The target was the transcriptional regulator CtsR from Bacillota.

Target sequence: MTSKNTSDSIEEYIKKILAQSGFAEIKRSVLADNFSVVPSQINYVIKTRFTESRGYAVESKRGGGGYIRIAKIRFSDQHQMLNDLEATIGEQISEQVFTDIIQLLFDEKIISEREGNIILASSGDDVLGEESSRIRARMLRKILQRLDRKGYHL

Starting minibinder: MNEDYKNMEKVIEETERELKEAIASGDSEEIQEKIKELKERLFRLYSIYLIALSYHEKGIYKLR

Predicted starting complex, target first:
């Protein structure tokens, strides 16, 4: 065996895919077969080499054929990211999805922790009432538009 | 399937469809610029979707 182990080879393969497109969706069994390893070794490589602290987001769906989805987190243009995010907002948004999006804005350092916590405290069902999902969608759209303004402090 | 995320999934699917149509429509400079733009947008949409879904499924938040 060489100085490089199979885990390094798997990591390099996945990184090549991510370098081309920023996203990989790969069946766990296909990876295991390609590298002649058991699926648990694939899980180990993903868990240890593709961590959030290294700038990766990983999702693994169970029962759906064993796919692994990996994205390299890169938002090189805040304006484009905010526009694309705004495009995903429908007429209604649940409290949970709203929270997920505010967390994203915080993790990407677009908003501060205090700003994020204040927004979340004022946007729950218990605050907004009967029309909460509709109001929350309008709130988020306005927040994103304000964050996208050039020259405005964050 | 998470019902809350169906709108994001729909936007991603629409963008994928637009990309496939652009690739099939020819090789003009205008079409190549649209393909590049759609690929970049798709990358950003996937990133938003996967990161947000990770918070949703793991239930781990720094914010309160």
């Amino acid at each position: 065996m060489t100085s490089k182990n199979t885990s390094d080879s798997i990591e390099e393969y996945i990184k090549k895919i991510l370098a081309q497109s920023g996203f990989a969706e790969i069946k766990r069994s296909v990876l295991a077969d390609n590298f002649s390893v058991v699926p648990s070794q694939i899980n180990y490589v993903i868990k240890t080499r593709f961590t959030e602290s290294r700038g990766y987001a990983v999702e693994s769906k169970r029962g759906g054929g064993g796919y692994i989805r990996i994205a390299k987190i890169r938002f090189s243009d805040q304006h484009q990211m905010l526009n694309d995010l705004e495009a995903t907002i429908g007429e209604q948004i649940s409290e949970q999805v709203f929270t997920d999006i505010i967390q994203l804005l915080f993790d990407e350092k677009i908003i501060s922790e205090r700003e994020g916590n204040i927004i979340l405290a004022s946007s729950g069902d218990d605050v907004l009432g009967e029309e909460s999902s509709r109001i929350r969608a309008r709130m988020l759209r306005k927040i994103l538009q304000r964050l996208d303004r050039k020259g405005y402090h964050l | 399937m998470n019902e809350d995320y169906k709108n994001m999934e729909k936007v991603i699917e629409e963008t994928e469809r637009e990309l496939k149509e652009a690739i099939a429509s020819g090789d003009s400079e205008e079409i190549q610029e649209k393909i590049k733009e759609l690929k970049e947008r798709l990358f950003r949409l996937y990133s938003i979707y996967l990161i947000a879904l990770s918070y949703h499924e793991k239930g781990i938040y720094k914010l309160r």

All structures and binding outcomes described here were predicted by computer, not measured.

The first variant made two mutations in the binder's second helix, Y46->S and I48->V. Y46 had rested on target F23, and I48 on target F75, D84, L85 and L104. Predicted binding was much weaker, and both were discarded. No reliable binding arrangement emerged. Each mutation removed nonpolar bulk, which may have left the helix poorly supported.

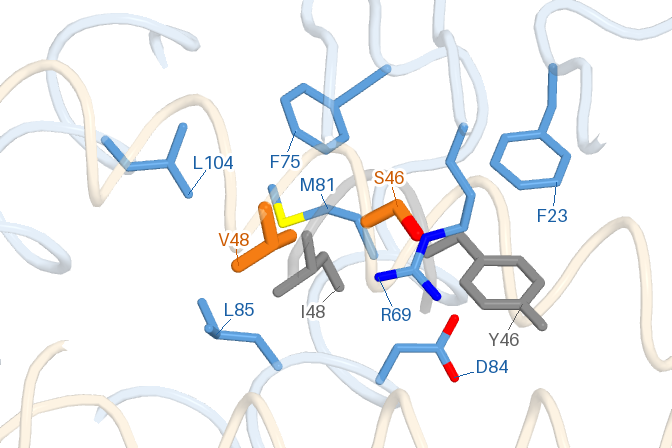
I48->V and Y46->S near target F23, F75, L85 and L104, with old side chains gray, new ones orange and target residues blue. These views use one predicted model apiece and draw its polar contacts as dashes; the discussion ignores those that don't recur across predictions.

R44->T was paired with L63->Q. Helical R44 had formed a salt bridge with target D84 and a hydrogen bond to Q80, while L63, in the binder's tail, lay against target I102, Q103, F106, E113, G116 and L120. The variant came out behind in the prediction and was dropped. T44 touched target F75, M81 and D84 without a salt bridge, and Q63 held no lasting contact. A polar amide probably suited that largely nonpolar patch poorly, though the missing charge could also have mattered.

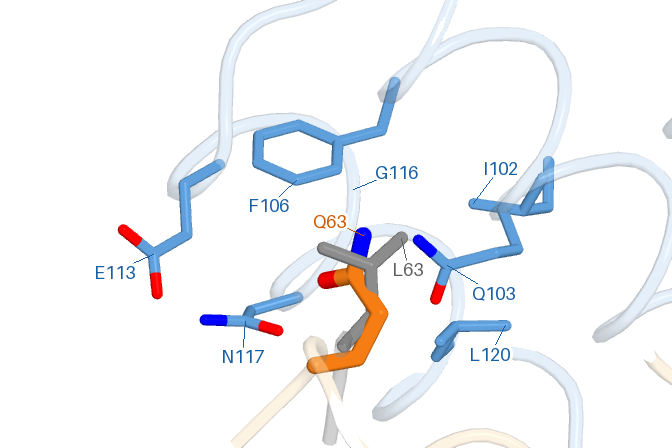
L63->Q beside target I102, F106 and L120.

R41->M and Y61->F were tested together. R41 had made another salt bridge to target D84, and the tail's Y61 had hydrogen-bonded to target Q96 and D100. This pair fell far behind in the prediction and was not kept. The binder could not be placed with confidence. Losing the charge, the hydroxyl or both may have removed polar anchors.

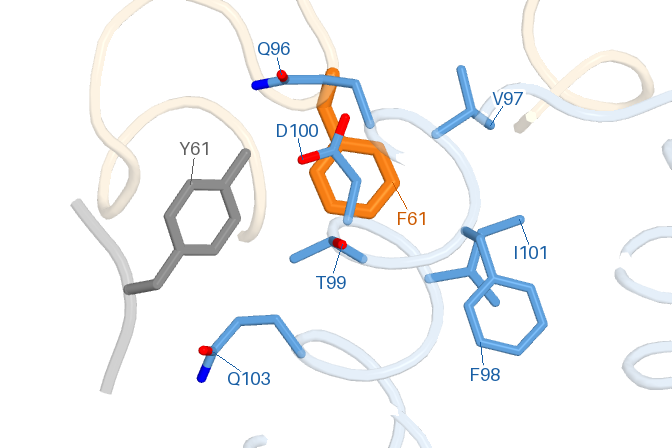
Y61->F laid onto the earlier design's pose, near target Q96, D100 and Q103.

Another variant combined Y46->F, at the contact with target F23, and I51->G, where the isoleucine had met target I73, F75 and L104. Predicted binding weakened sharply, so the starting design remained the baseline. There was no trustworthy complex to inspect, but glycine tends to destabilize helices and may have done so here.

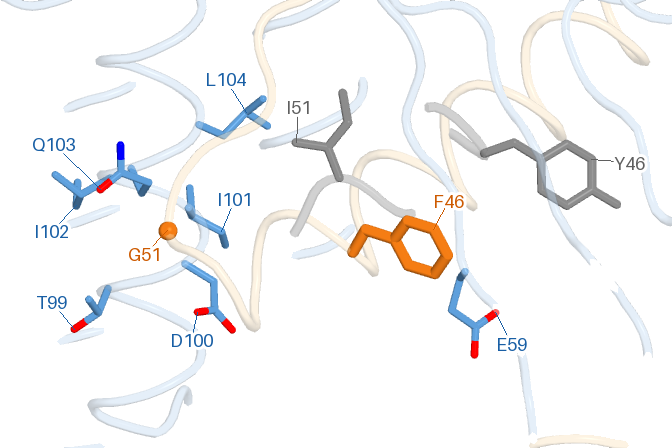
Y46->F and I51->G laid onto the earlier design's pose, with target E59, D100 and L104.

R44->D changed the arginine paired with target D84, and I51->M changed the side chain against target I73, F75 and L104. The prediction put this variant far behind, and it was rejected. Its placement was uncertain. An aspartate facing D84 would be expected to repel it, although the methionine's share could not be separated out.

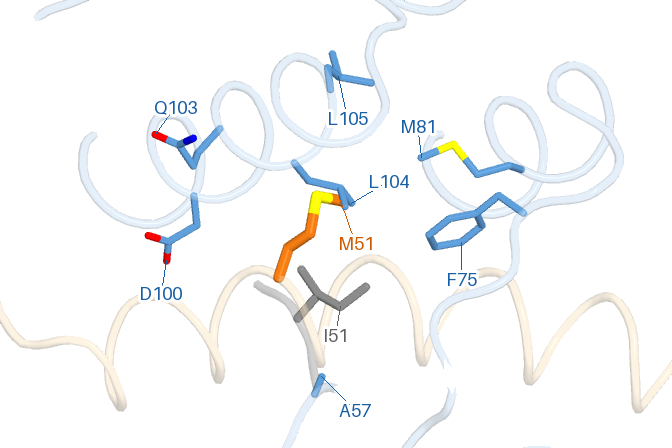
I51->M laid onto the earlier design's pose, near target F75, M81 and L104.

Y46->W came with A52->L. Y46 had lain on target F23, while A52, also in the second helix, only grazed target D100. Predicted binding was stronger, and the variant became the baseline. W46 reached target R69 as well as F23, and L52 settled against target D100, I101 and L104. Leucine plausibly filled nonpolar space that alanine left empty, but neither mutation was tested alone.

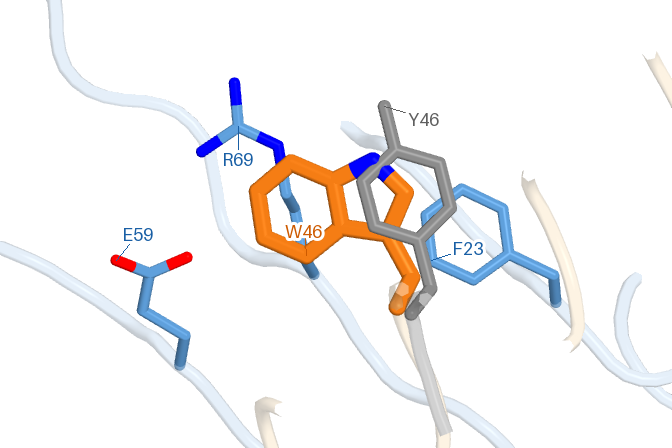
Y46->W beside target F23, E59 and R69.

L52->Q and Y55->I were then introduced. L52 had contacted target D100, I101 and L104, and Y55, a helical turn away, had lain along target D100, Q103 and L104 with a hydrogen bond to D107. The variant came out far behind in the prediction, and the baseline stood. The binder shifted, with Q52 still touching I101 and L104 but I55 losing L104 and the bond to D107. A polar group against nonpolar residues and the missing tyrosine were both plausible costs.

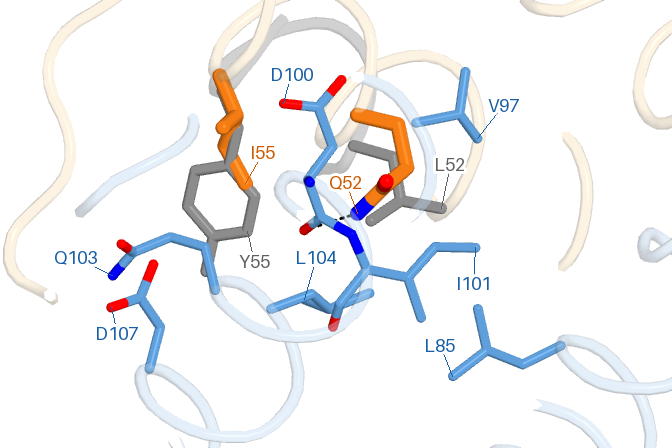
Y55->I and L52->Q near target D100, I101, L104 and D107.

N7->M, in the first helix, accompanied L63->W. N7 had hydrogen-bonded to the backbone of target T88, and L63 had occupied the patch around target I102, F106 and L120. Predicted binding was about the same, and neither was adopted. M7 merely brushed the target, while W63 covered much the same patch and hydrogen-bonded to the backbone of target E113. That site seemed able to accept a larger hydrophobic residue, and the N7 bond appeared dispensable in this pairing.

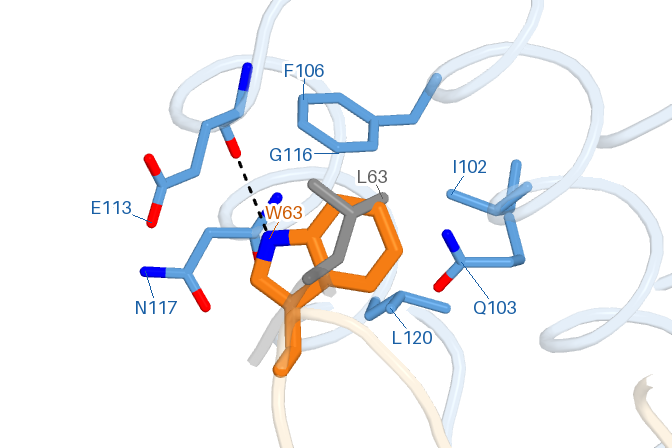
L63->W among target I102, F106, E113 and L120.

N7->S was combined with L50->N. N7 had its bond to the target's T88 backbone, and L50, in the second helix, sat on target A57 and E59 in this baseline. The result was weaker predicted binding, and the pair was set aside. S7 barely reached target T88 and G90, and N50 had no stable partner. Since the N7 bond had been lost before without an overall penalty, asparagine at 50, polar and a poor helix former, was the likelier cause.

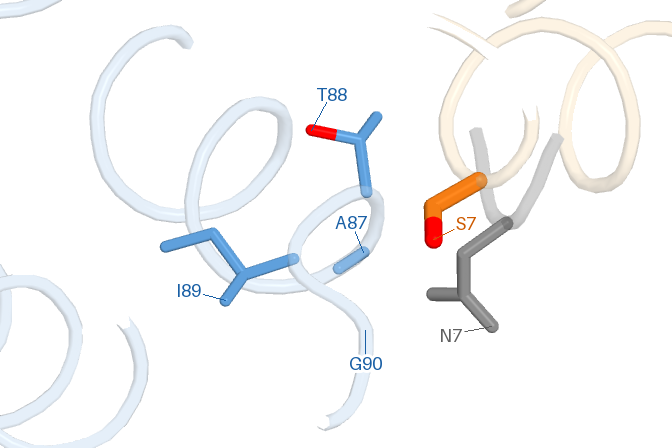
N7->S near target T88, I89 and G90.

V11->T altered a first-helix contact with target T88, and K62->G altered a tail residue that lay on target F106 and formed a salt bridge with D107. This variant finished behind in the prediction and was not retained. T11 still touched T88, but G62 kept only a backbone hydrogen bond to target Q103. Losing the lysine's contacts and loosening the tail probably explained more than the change at 11.

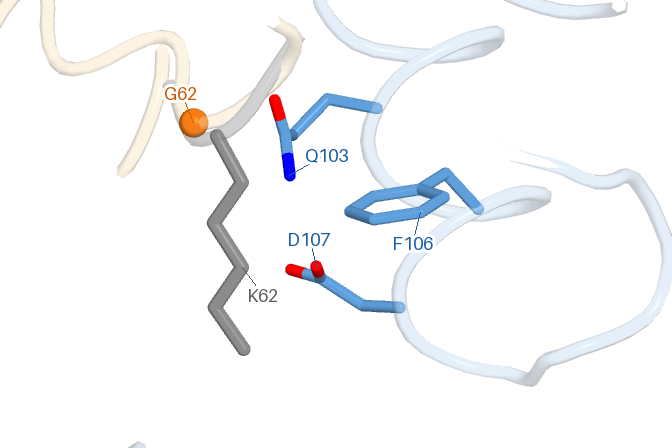
K62->G beside target Q103, F106 and D107.

L50->F and L52->K replaced two leucines, the first against target A57 and E59, the second against target D100, I101 and L104. Predicted binding was far weaker, leaving the baseline unchanged. F50 met target F23, A57 and A71, while K52 gave up the leucine's contacts and formed a salt bridge with target E59. A charge was probably a poor fit beside I101 and L104, and the new contacts apparently did not compensate.

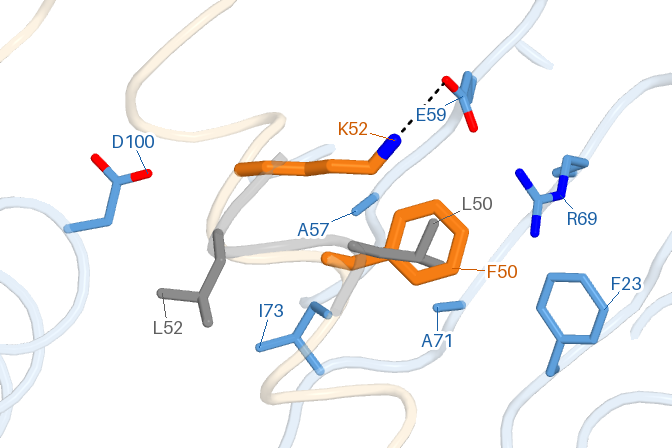
L50->F and L52->K with target F23, A57, E59 and D100.

In the tail, Y61->L was joined by R64->H. Y61 had rested on target T99, D100 and Q103 and hydrogen-bonded to D100, while R64 bonded through its backbone to target N117. The prediction placed the variant behind, and it was discarded. H64 preserved the backbone bond, but L61 lost D100, and binder H56 lost some contacts too. This pointed to the tyrosine as the more important loss.

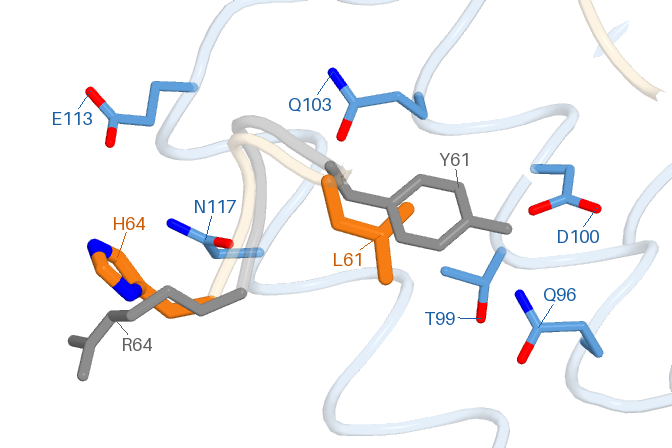
Y61->L and R64->H near target T99, D100, Q103 and N117.

Y5->I and L45->I formed the next pair. Y5, near the binder's N-terminus, had lain on target V97 and hydrogen-bonded to D100, whereas helical L45 only skimmed target D84 and T88. Predicted binding dropped steeply, and neither was carried forward. No dependable complex was obtained. Isoleucine could not supply the tyrosine's hydrogen bond, and its branching may also have strained the helix at 45.

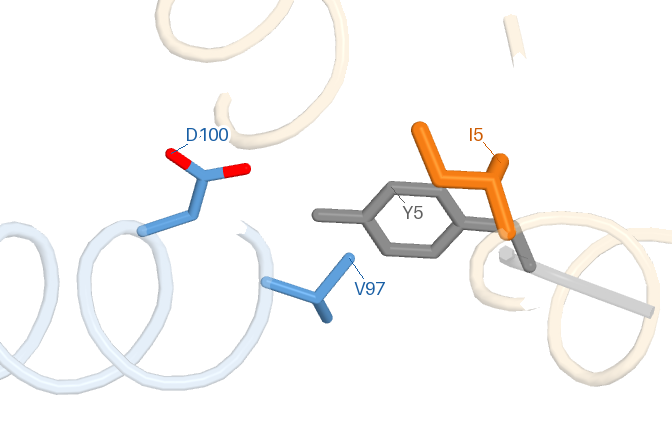
Y5->I beside target V97 and D100.

F43->A and I48->M both fell in the second helix. In this baseline F43 hardly touched target S21 and F23, and I48 contacted only target F75. The variant came out ahead in the prediction and became the new baseline. A43 stayed peripheral, while M48 reached target F75, D84, L85 and L104. The longer, flexible methionine probably fitted this mostly nonpolar site better, though the alanine may have contributed.

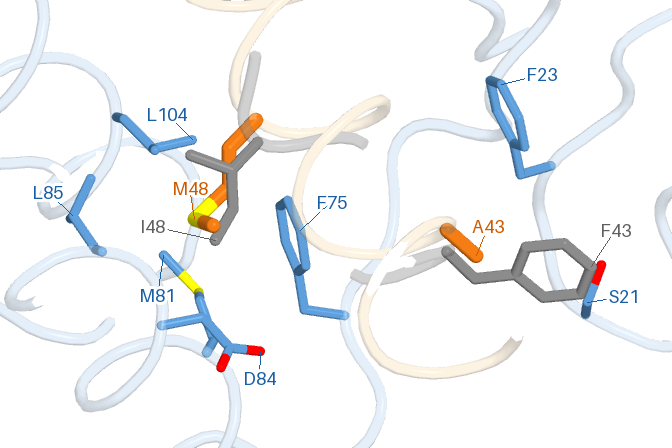
I48->M and F43->A with target F23, F75, L85 and L104.

M8->R and L52->N changed a first-helix residue lying on target T88 and the leucine against target D100, I101 and L104. Much weaker binding was predicted, and both were dropped. The model found no convincing placement. As with glutamine and lysine, a polar residue at 52 probably suited its nonpolar neighbors badly, but the arginine could have added to the loss.

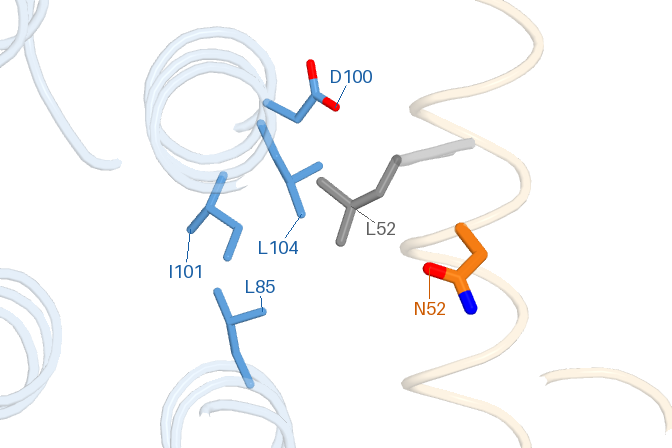
L52->N near target L85, D100, I101 and L104.

M8->F was tested with I51->S. M8 had contacted target T88, and I51 target I73, F75 and L104. Predicted binding was stronger, and this variant took over as the baseline. F8 stayed on T88, S51 only brushed L104, and binder M48 gained target M81, while binder W46 lost target F23. The contacts did not clearly explain the gain, but a large side chain at 51 was evidently not required in this setting.

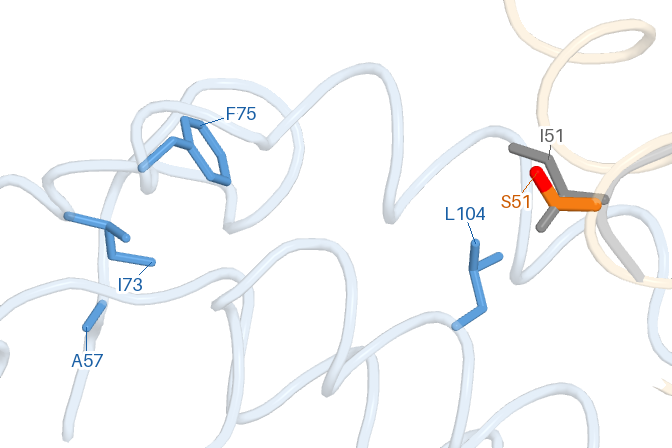
I51->S near target I73, F75 and L104.

That variant was the best overall and came out far ahead of the start in the prediction, with a confidently modelled interface. It carried M8->F, F43->A, Y46->W, I48->M, I51->S and A52->L.

Final sequence: MNEDYKNFEKVIEETERELKEAIASGDSEEIQEKIKELKERLARLWSMYLSLLSYHEKGIYKLR

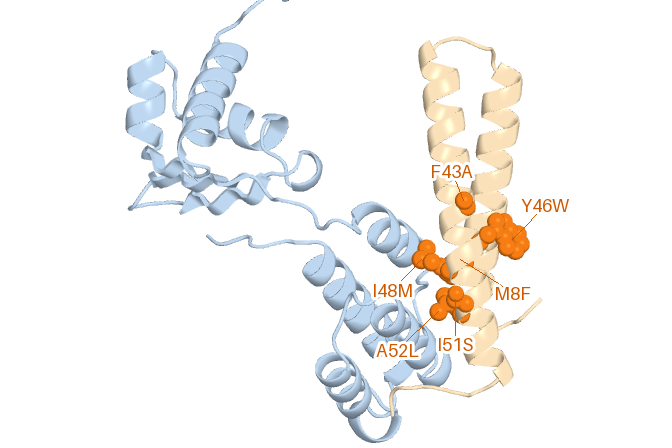
The whole final complex, with the target pale blue, the binder pale orange and side chains that differ from the start as orange spheres.

The predictions favored hydrophobic side chains at the center of the binder's second helix, with M48 against target M81, L85 and L104, and L52 against target I101 and L104. They also favored a large hydrophobic residue at binder 63, leucine or tryptophan, over target I102, F106 and L120. Binder F8 and V11 covered target T88.

Around these sites, the favored design met the target's acidic residues with positive charges and hydrogen bonds. Binder R41 and R44 paired with target D84, binder Y5, H56 and Y61 bonded to target D100, and binder Y55 and K62 engaged target D107. The tail's backbone bonded to target Q103 and N117, while binder positions 43 and 51 tolerated small residues.

The predictions argued against polar residues at binder 52 or 63, an acid at 44, glycine at 51 or 62, and replacing the arginines at 41 and 44 or the tyrosines at 5, 55 and 61. Because every variant carried two mutations, these preferences for individual positions remained inferences.